Student: Which surface of the target does this 65-residue minibinder cover?
The target, a Streptomyces protein containing an RNA polymerase sigma factor 70 region 4 type 2 domain: MSITLPVEYRAFYQLHEGPYLRYTQERLNDQGASRQVVETTFGNLATIWPTVISSSRPAAVAWRLLDALIASALRARQVRGCDMVHRALPHPQADVVILRCRLQLSEDQTADLLGVEKPTVASRLRMAQRILPELENCSASPSSAGVRR
The starting binder: MSKFTEEVIKIIYKVFKEEFGFTPEEFLKKTLKALEEYIGDTPEGKKFVKEFAKNFEIKKKILKQ

The predicted pose of the binder on its target:
Amino acid sequence: MSITLPVEYRAFYQLHEGPYLRYTQERLNDQGASRQVVETTFGNLATIWPTVISSSRPAAVAWRLLDALIASALRARQVRGCDMVHRALPHPQADVVILRCRLQLSEDQTADLLGVEKPTVASRLRMAQRILPELENCSASPSSAGVRR
Amino acid sequence: MSKFTEEVIKIIYKVFKEEFGFTPEEFLKKTLKALEEYIGDTPEGKKFVKEFAKNFEIKKKILKQ
Repeated sequence: MSITLPVEYRAFYQLHEGPYLRYTQERLNDQGASRQVVETTFGNLATIWPTVISSSRPAAVAWRLLDALIASALRARQVRGCDMVHRALPHPQADVVILRCRLQLSEDQTADLLGVEKPTVASRLRMAQRILPELENCSASPSSAGVRR
Repeated sequence: MSKFTEEVIKIIYKVFKEEFGFTPEEFLKKTLKALEEYIGDTPEGKKFVKEFAKNFEIKKKILKQ
């Protein structure tokens, strides 16, 4: 029997665990390491969940924890695990590009995942496209993630 | 505690310190309370909680670095 995790935590896990794993795999290119990072992220969110869910932007807190643990995993592996998107773009723009273009998440899904407003997602994608014009083929509303490849 | 495990707990604490203002002691107490609550009903969980509590002062010292 699953021990008494709050219903809000379980809903958050169900909604975000898949996209977190897909994003982490883009960053690490290692399925085992990616699962461990995502499990560690959610395990630690559970330990302080009442504080996280009471914050103004719980998804942003969770995303920040995920990002910090990905960075730690990259350092520990001491391999070139950094993707070309994060090498070419400021970090916030790189995140939106991966989520919108590589994972083909909608603007709404991306905003929910990052804990930011939809206009922020649109603005970050536009800034990324100014820096890397080849990204202008990111369509505004692809179908749900995981339908392609 | 391995160097890798030590590094990971520092990173987690730093995020929560910056987001919520936790001291090392507050972070560790909340973590221990949650572990007791979530996994403390099984023999394996009780053992893990006991080991966590046993190393509390060492963990606190690590986080104050």

Tutor: A mostly helical face, with hydrophobic I48, V61, L65 and L69 bordered by charged R64 and R75. The binder's first helix lies across it, while its second reaches target A46, T47 and the N-terminal loop. All structures and outcomes here are computed, so experiments might show something different.

Student: For the first step, explain what the binder edits V15W/E18Y/T31S/I39G do to binding.

Tutor: They are predicted to impair it severely. V15 sits against target R64 and L65, and E18 forms a salt bridge with R64. Tryptophan may crowd that site and tyrosine lacks the charge, but the variant has no reliable placement to confirm either idea.

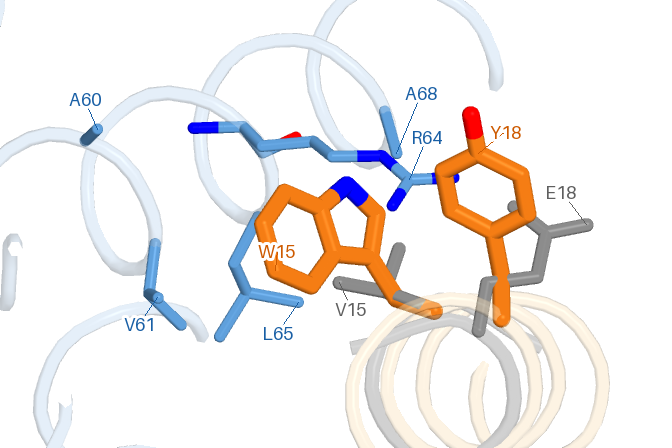
V15W and E18Y overlaid on the earlier pose near target R64 and L65, with old side chains gray, new ones orange and target residues blue. In every panel, a dashed line is a polar contact in that particular model; the discussion ignores those that don't recur across predictions.

Student: Is I12V/F16M/A53K/K64E expected to keep, gain or lose binding?

Tutor: Likely to gain a great deal. Position 12 trades target L65 and L69 for I48, still touching N44. Position 16 trades N44 and L65 for T51, still touching I48. Binder V8 and I11 now reach target L69, so the slimmer side chains may let the helix settle better. The edits at 53 and 64 make no lasting contact, though no edit is tested alone. This becomes the best design so far, and all four carry forward.

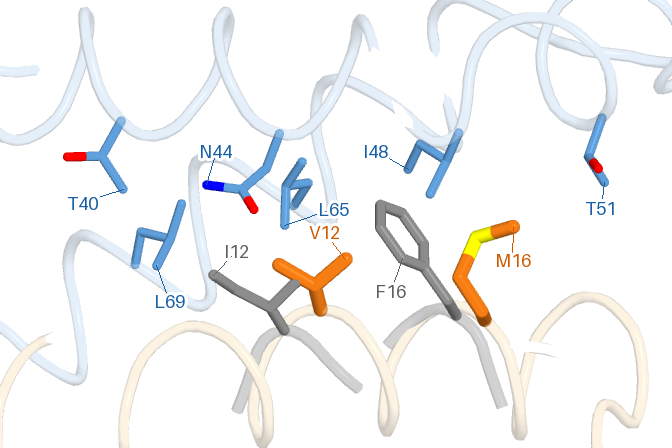
I12V and F16M among target N44, I48, T51, L65 and L69.

Student: In which direction does E18N/F20Y push binding?

Tutor: Sharply downward, by prediction, so we leave it. Asparagine cannot keep E18's salt bridge to target R64, and tyrosine adds a hydroxyl where F20 nestles against target T51, S55 and V61. Either could hurt; the modelled complex is too uncertain to tell.

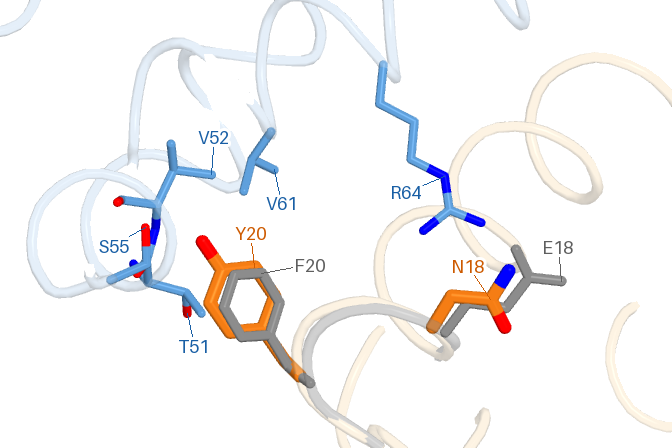
F20Y and E18N overlaid on the earlier pose near target T51, S55, V61 and R64.

Student: Determine whether binding rises after E7Y/I11M.

Tutor: No, predicted binding falls steeply. Y7 still lies against target S72 and R75, but without glutamate's hydrogen bond and salt bridge. M11 keeps target A68 and loses L69. Binder V8, V12 and V15 also shed contacts, suggesting a looser first helix. Neither edit stays.

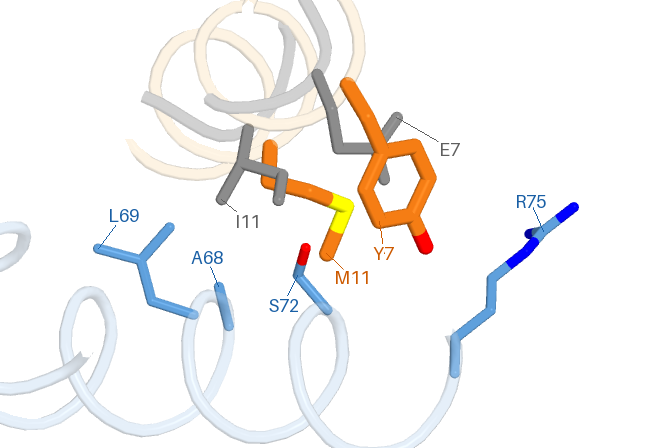
E7Y and I11M beside target A68, L69, S72 and R75.

Student: What does I11L/E19A/F27M/I39K do to binding?

Tutor: It badly impairs predicted binding and is dropped. Alanine removes E19's salt bridge with target R64, and leucine changes the branching that I11 presents to target A68 and L69. Both are plausible costs, but there is no trustworthy pose to check.

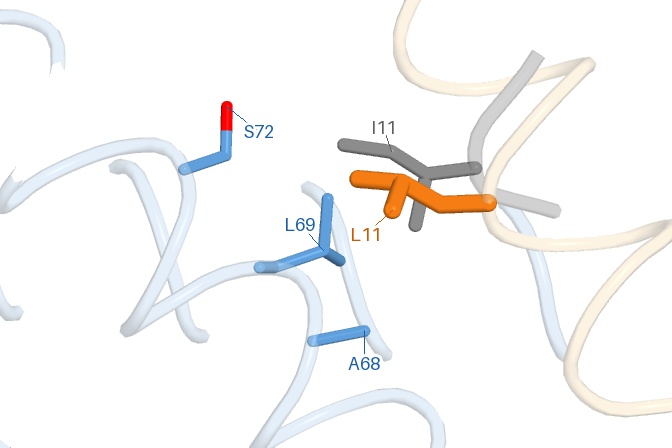
I11L beside target A68, L69 and S72.

Student: Should F4M/M16I/E18G/Y38W keep, gain or lose binding?

Tutor: It is expected to lose a lot. Y38 hydrogen-bonds to the backbone of target A46, and its own backbone pairs with target T4. W38 stays nearby but makes neither bond. G18 lets go of target R64, I16 loses T51, and position 4 remains peripheral. The missing polar contacts may explain why we keep the previous design.

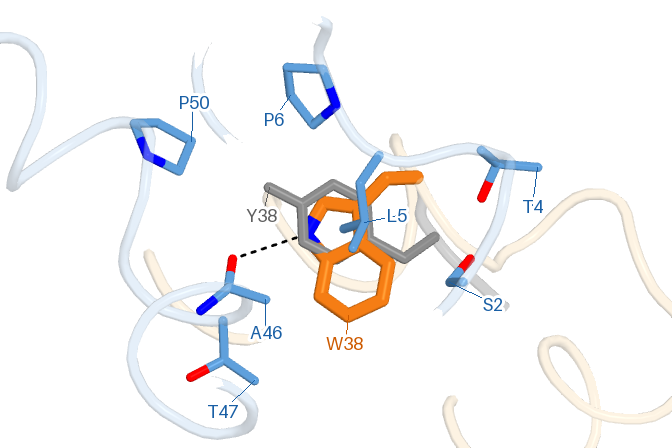
Y38W near target T4, L5, P6 and A46.

Student: Which way does E19D/L35V/I39L/T42Y move binding?

Tutor: Far downward in the prediction, so it is set aside. The shorter D19 keeps the salt bridge to target R64 but no longer rests against V61. Y42 adds contact with target I3, yet L39 leaves the N-terminal loop and binder Y38 loses its backbone bond to T4. Keeping the charge is apparently not enough in this combination.

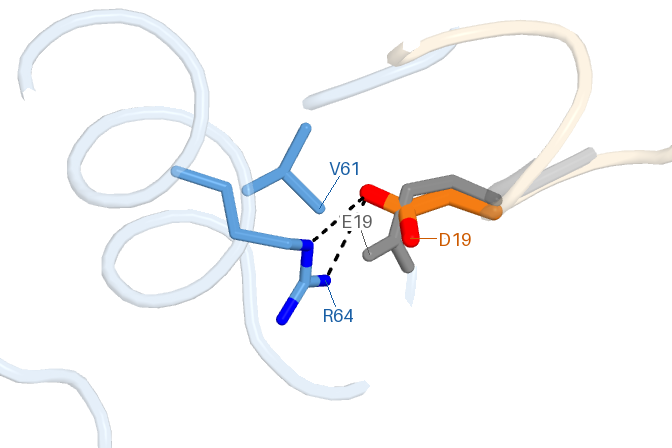
E19D beside target V61 and R64.

Student: Does binding rise after V15W/M16T/E19D/L35M?

Tutor: No, it is computed to drop heavily, and we discard the edits. Tryptophan again replaces compact V15 next to target R64 and L65, while the side chains facing I48 and V61 shorten. Crowding and gaps are possible, but no dependable structure emerges.

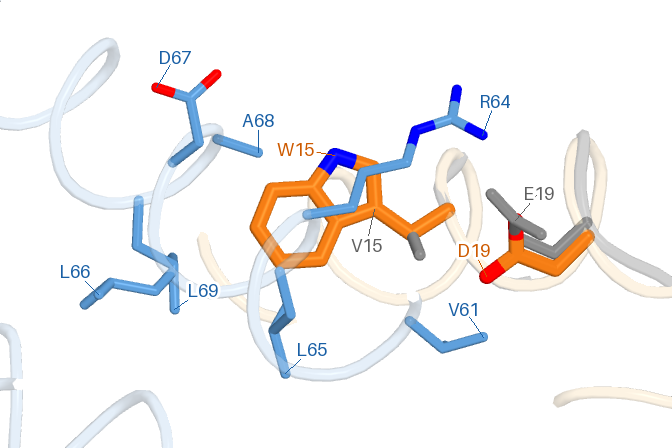
V15W and E19D overlaid on the earlier pose near target V61, R64 and L65.

Student: Explain the effect of M16F/T31P/K50E/K53A.

Tutor: It is predicted to weaken binding greatly. F16 regains target N44 and L65 and gives up T51. The binder shifts, and its V8 and I11 lose target L69, undoing an earlier gain. The ring may hold the helix out of position, though P31, now against target T47, could also distort the second helix. Positions 50 and 53 remain off the interface. We keep M16 and the rest.

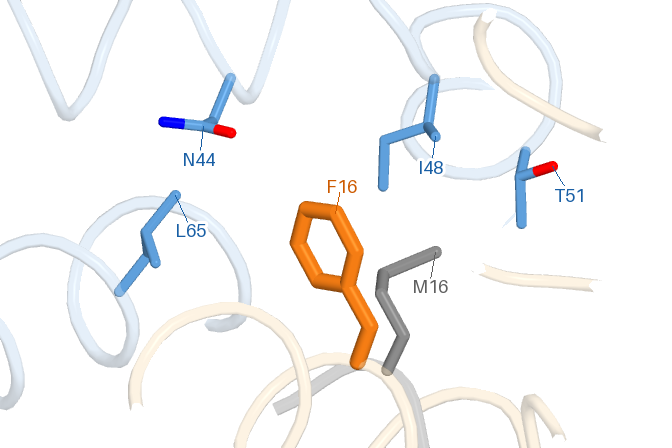
M16F among target N44, I48, T51 and L65.

Student: Would M16Q/I39L keep, gain or lose binding?

Tutor: Likely to lose much of it, so we pass. Glutamine is about methionine's length but brings a polar amide to target I48 and T51. I39 only grazes the target's N-terminus, making position 16 the stronger suspect, although the variant cannot be placed with confidence.

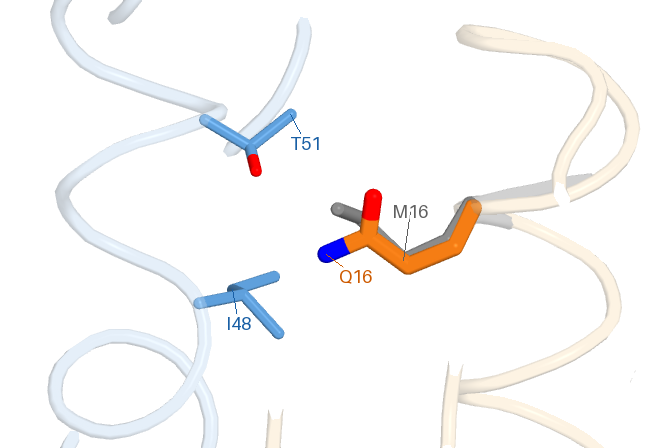
M16Q beside target I48 and T51.

Student: Where does E7K/V15A/F22I/F27W send binding?

Tutor: Steeply downward, as modelled, and nothing carries over. K7 puts a positive charge where glutamate pairs with target R75. A15 offers less surface to target L65, and I22 removes the ring beside T51. With no credible pose, these remain inferences.

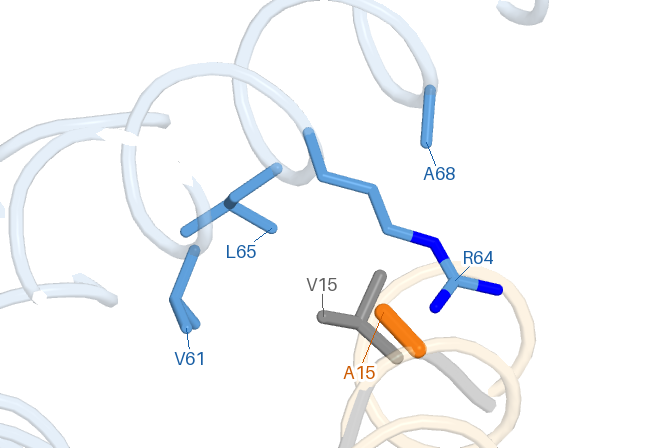
V15A overlaid on the earlier pose near target R64 and L65.

Student: Determine whether V12T/F22E raises binding.

Tutor: No, it lowers predicted binding considerably. T12 keeps target I48 and even gains a hydrogen bond to N44, but E22 hardly reaches T51, which F22 covers. Binder Y38 also loses its backbone bond to target T4. The new bond perhaps cannot repay those losses, so both edits are dropped.

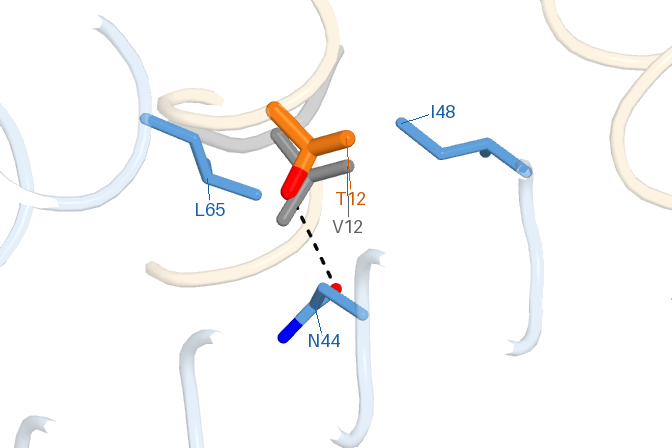
V12T near target N44, I48 and L65.

Student: What does V12S/M16F do to binding?

Tutor: It impairs it markedly in the prediction and is not kept. S12 hydrogen-bonds to target N44 but loses I48, while F16 exchanges T51 for L65. Binder F20 and F27 gain contacts, yet Y38 again loses its backbone bond to target T4. Extra packing does not rescue this pair.

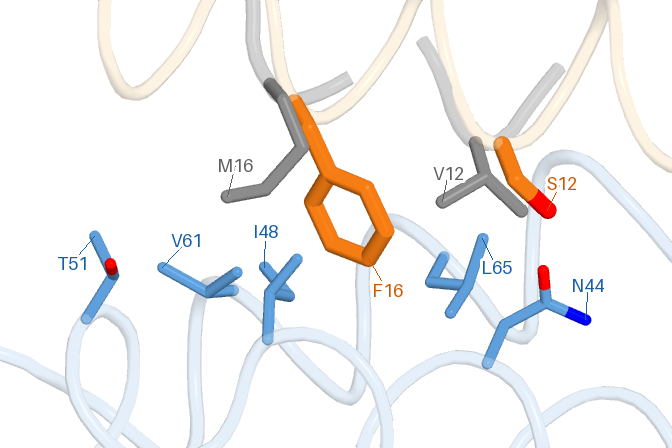
M16F and V12S among target N44, I48, T51 and L65.

Student: Is A34T/L63V likely to keep, gain or lose binding?

Tutor: A clear gain is predicted. A34 touches target T47, and the larger threonine extends to P50 too, although binder T42 loses target S2. Position 63 has no steady contact before or after. Better filling at 34 is the natural inference, but the edits are not separated. Both carry forward into the new best design so far.

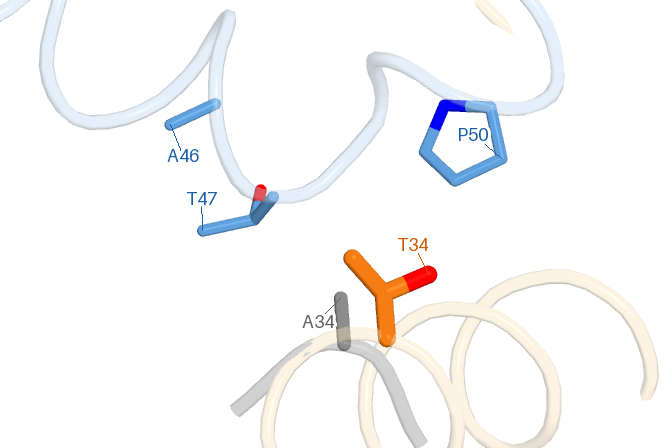
A34T beside target A46, T47 and P50.

Student: In which direction does E19S/F22D/T31L/T34A push binding?

Tutor: Strongly downward, by prediction. The binder adopts a different pose: S19 leaves target V61 and R64 and merely brushes L69 and S72, while positions 22, 31 and 34 disengage. Removing a salt bridge and packing together may leave too little to hold the original placement. The edits are dropped.

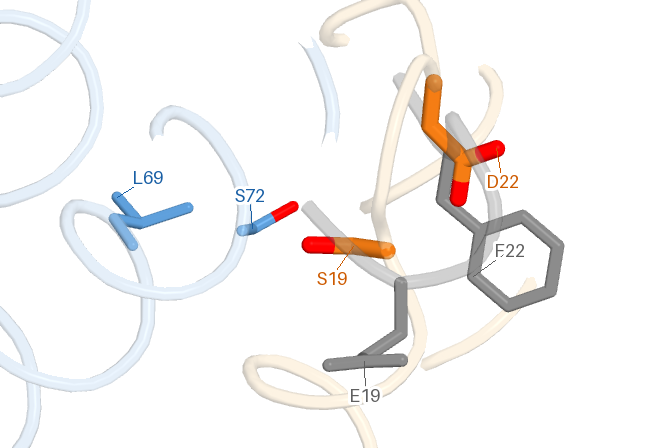
E19S and F22D near target L69 and S72, with the old binder overlaid on the new pose.

Student: Does binding rise with F4Y/E18K/F20L/Y38Q?

Tutor: No, it is expected to fall sharply, so we leave it. K18 could repel target R64, L20 removes the ring against V61, and Q38 removes the one against L5, P6 and A46. The complex is too uncertain to apportion blame.

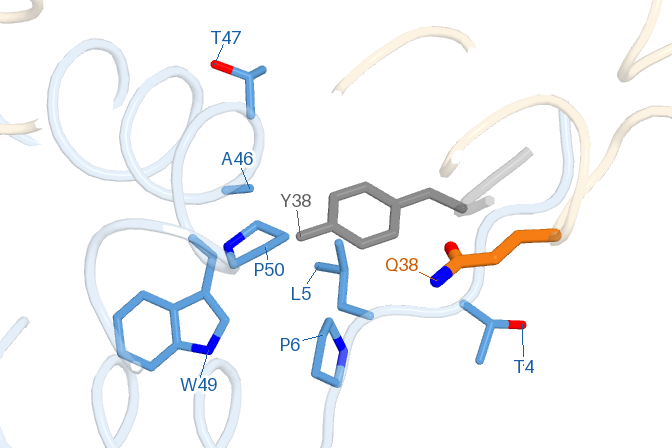
Y38Q overlaid on the earlier pose near target T4, L5, P6 and A46.

Student: Explain what M16F/E19S/T31S/T34A does to binding.

Tutor: It substantially impairs predicted binding. S19 has a hydrogen bond to target R64 in place of the salt bridge, A34 loses P50, and S31 stays marginal. F16 again trades target T51 for L65, also reaching V61, while binder V8 loses T40 and Y38 its backbone bond to T4. Those losses presumably outweigh the new packing, and the edits are not kept.

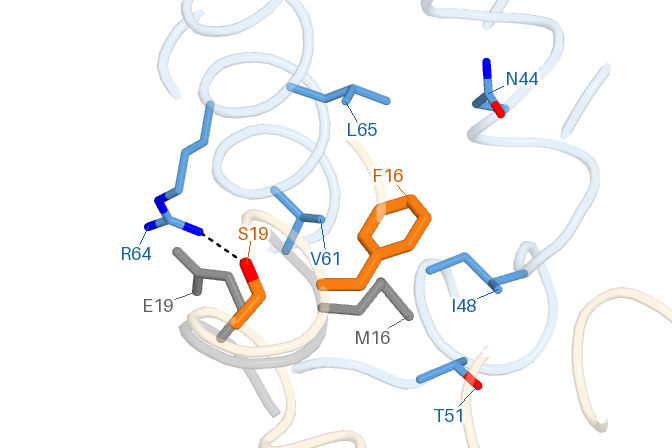
M16F and E19S near target I48, T51, V61, R64 and L65.

Student: Which design comes out best overall?

Tutor: The one with I12V/F16M/A34T/A53K/L63V/K64E. It has a confidently modelled interface and is predicted to bind far better than the start.
Its sequence: MSKFTEEVIKIVYKVMKEEFGFTPEEFLKKTLKTLEEYIGDTPEGKKFVKEFKKNFEIKKKIVEQ

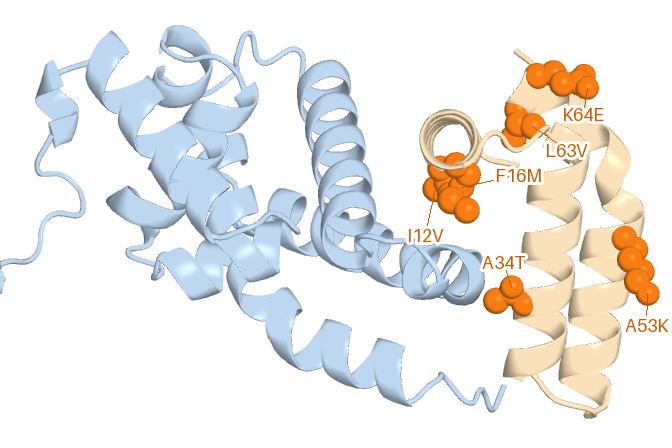
The whole final complex, with the target pale blue, the binder pale orange and side chains that differ from the start as orange spheres.

Student: What does this target want from a binder?

Tutor: The predictions favor compact hydrophobic side chains along the first helix: binder V8 and I11 against target L69, V12 against N44 and I48, and V15 against R64 and L65. Flexible M16 suits target I48 and T51, with binder F20 and F22 adding rings around T51. Glutamates at 7, 18 and 19 complement target R75 and R64. On the second helix, threonine at 34 spans target T47 and P50, and tyrosine at 38 combines packing with hydrogen bonds to the backbone of A46 and T4.

They disfavor removing or reversing those negative charges, tryptophan at 15, phenylalanine at 16, polar replacements at 12, 16 or 22, and replacing Y38. Since the edits all come in groups, each preference is an inference.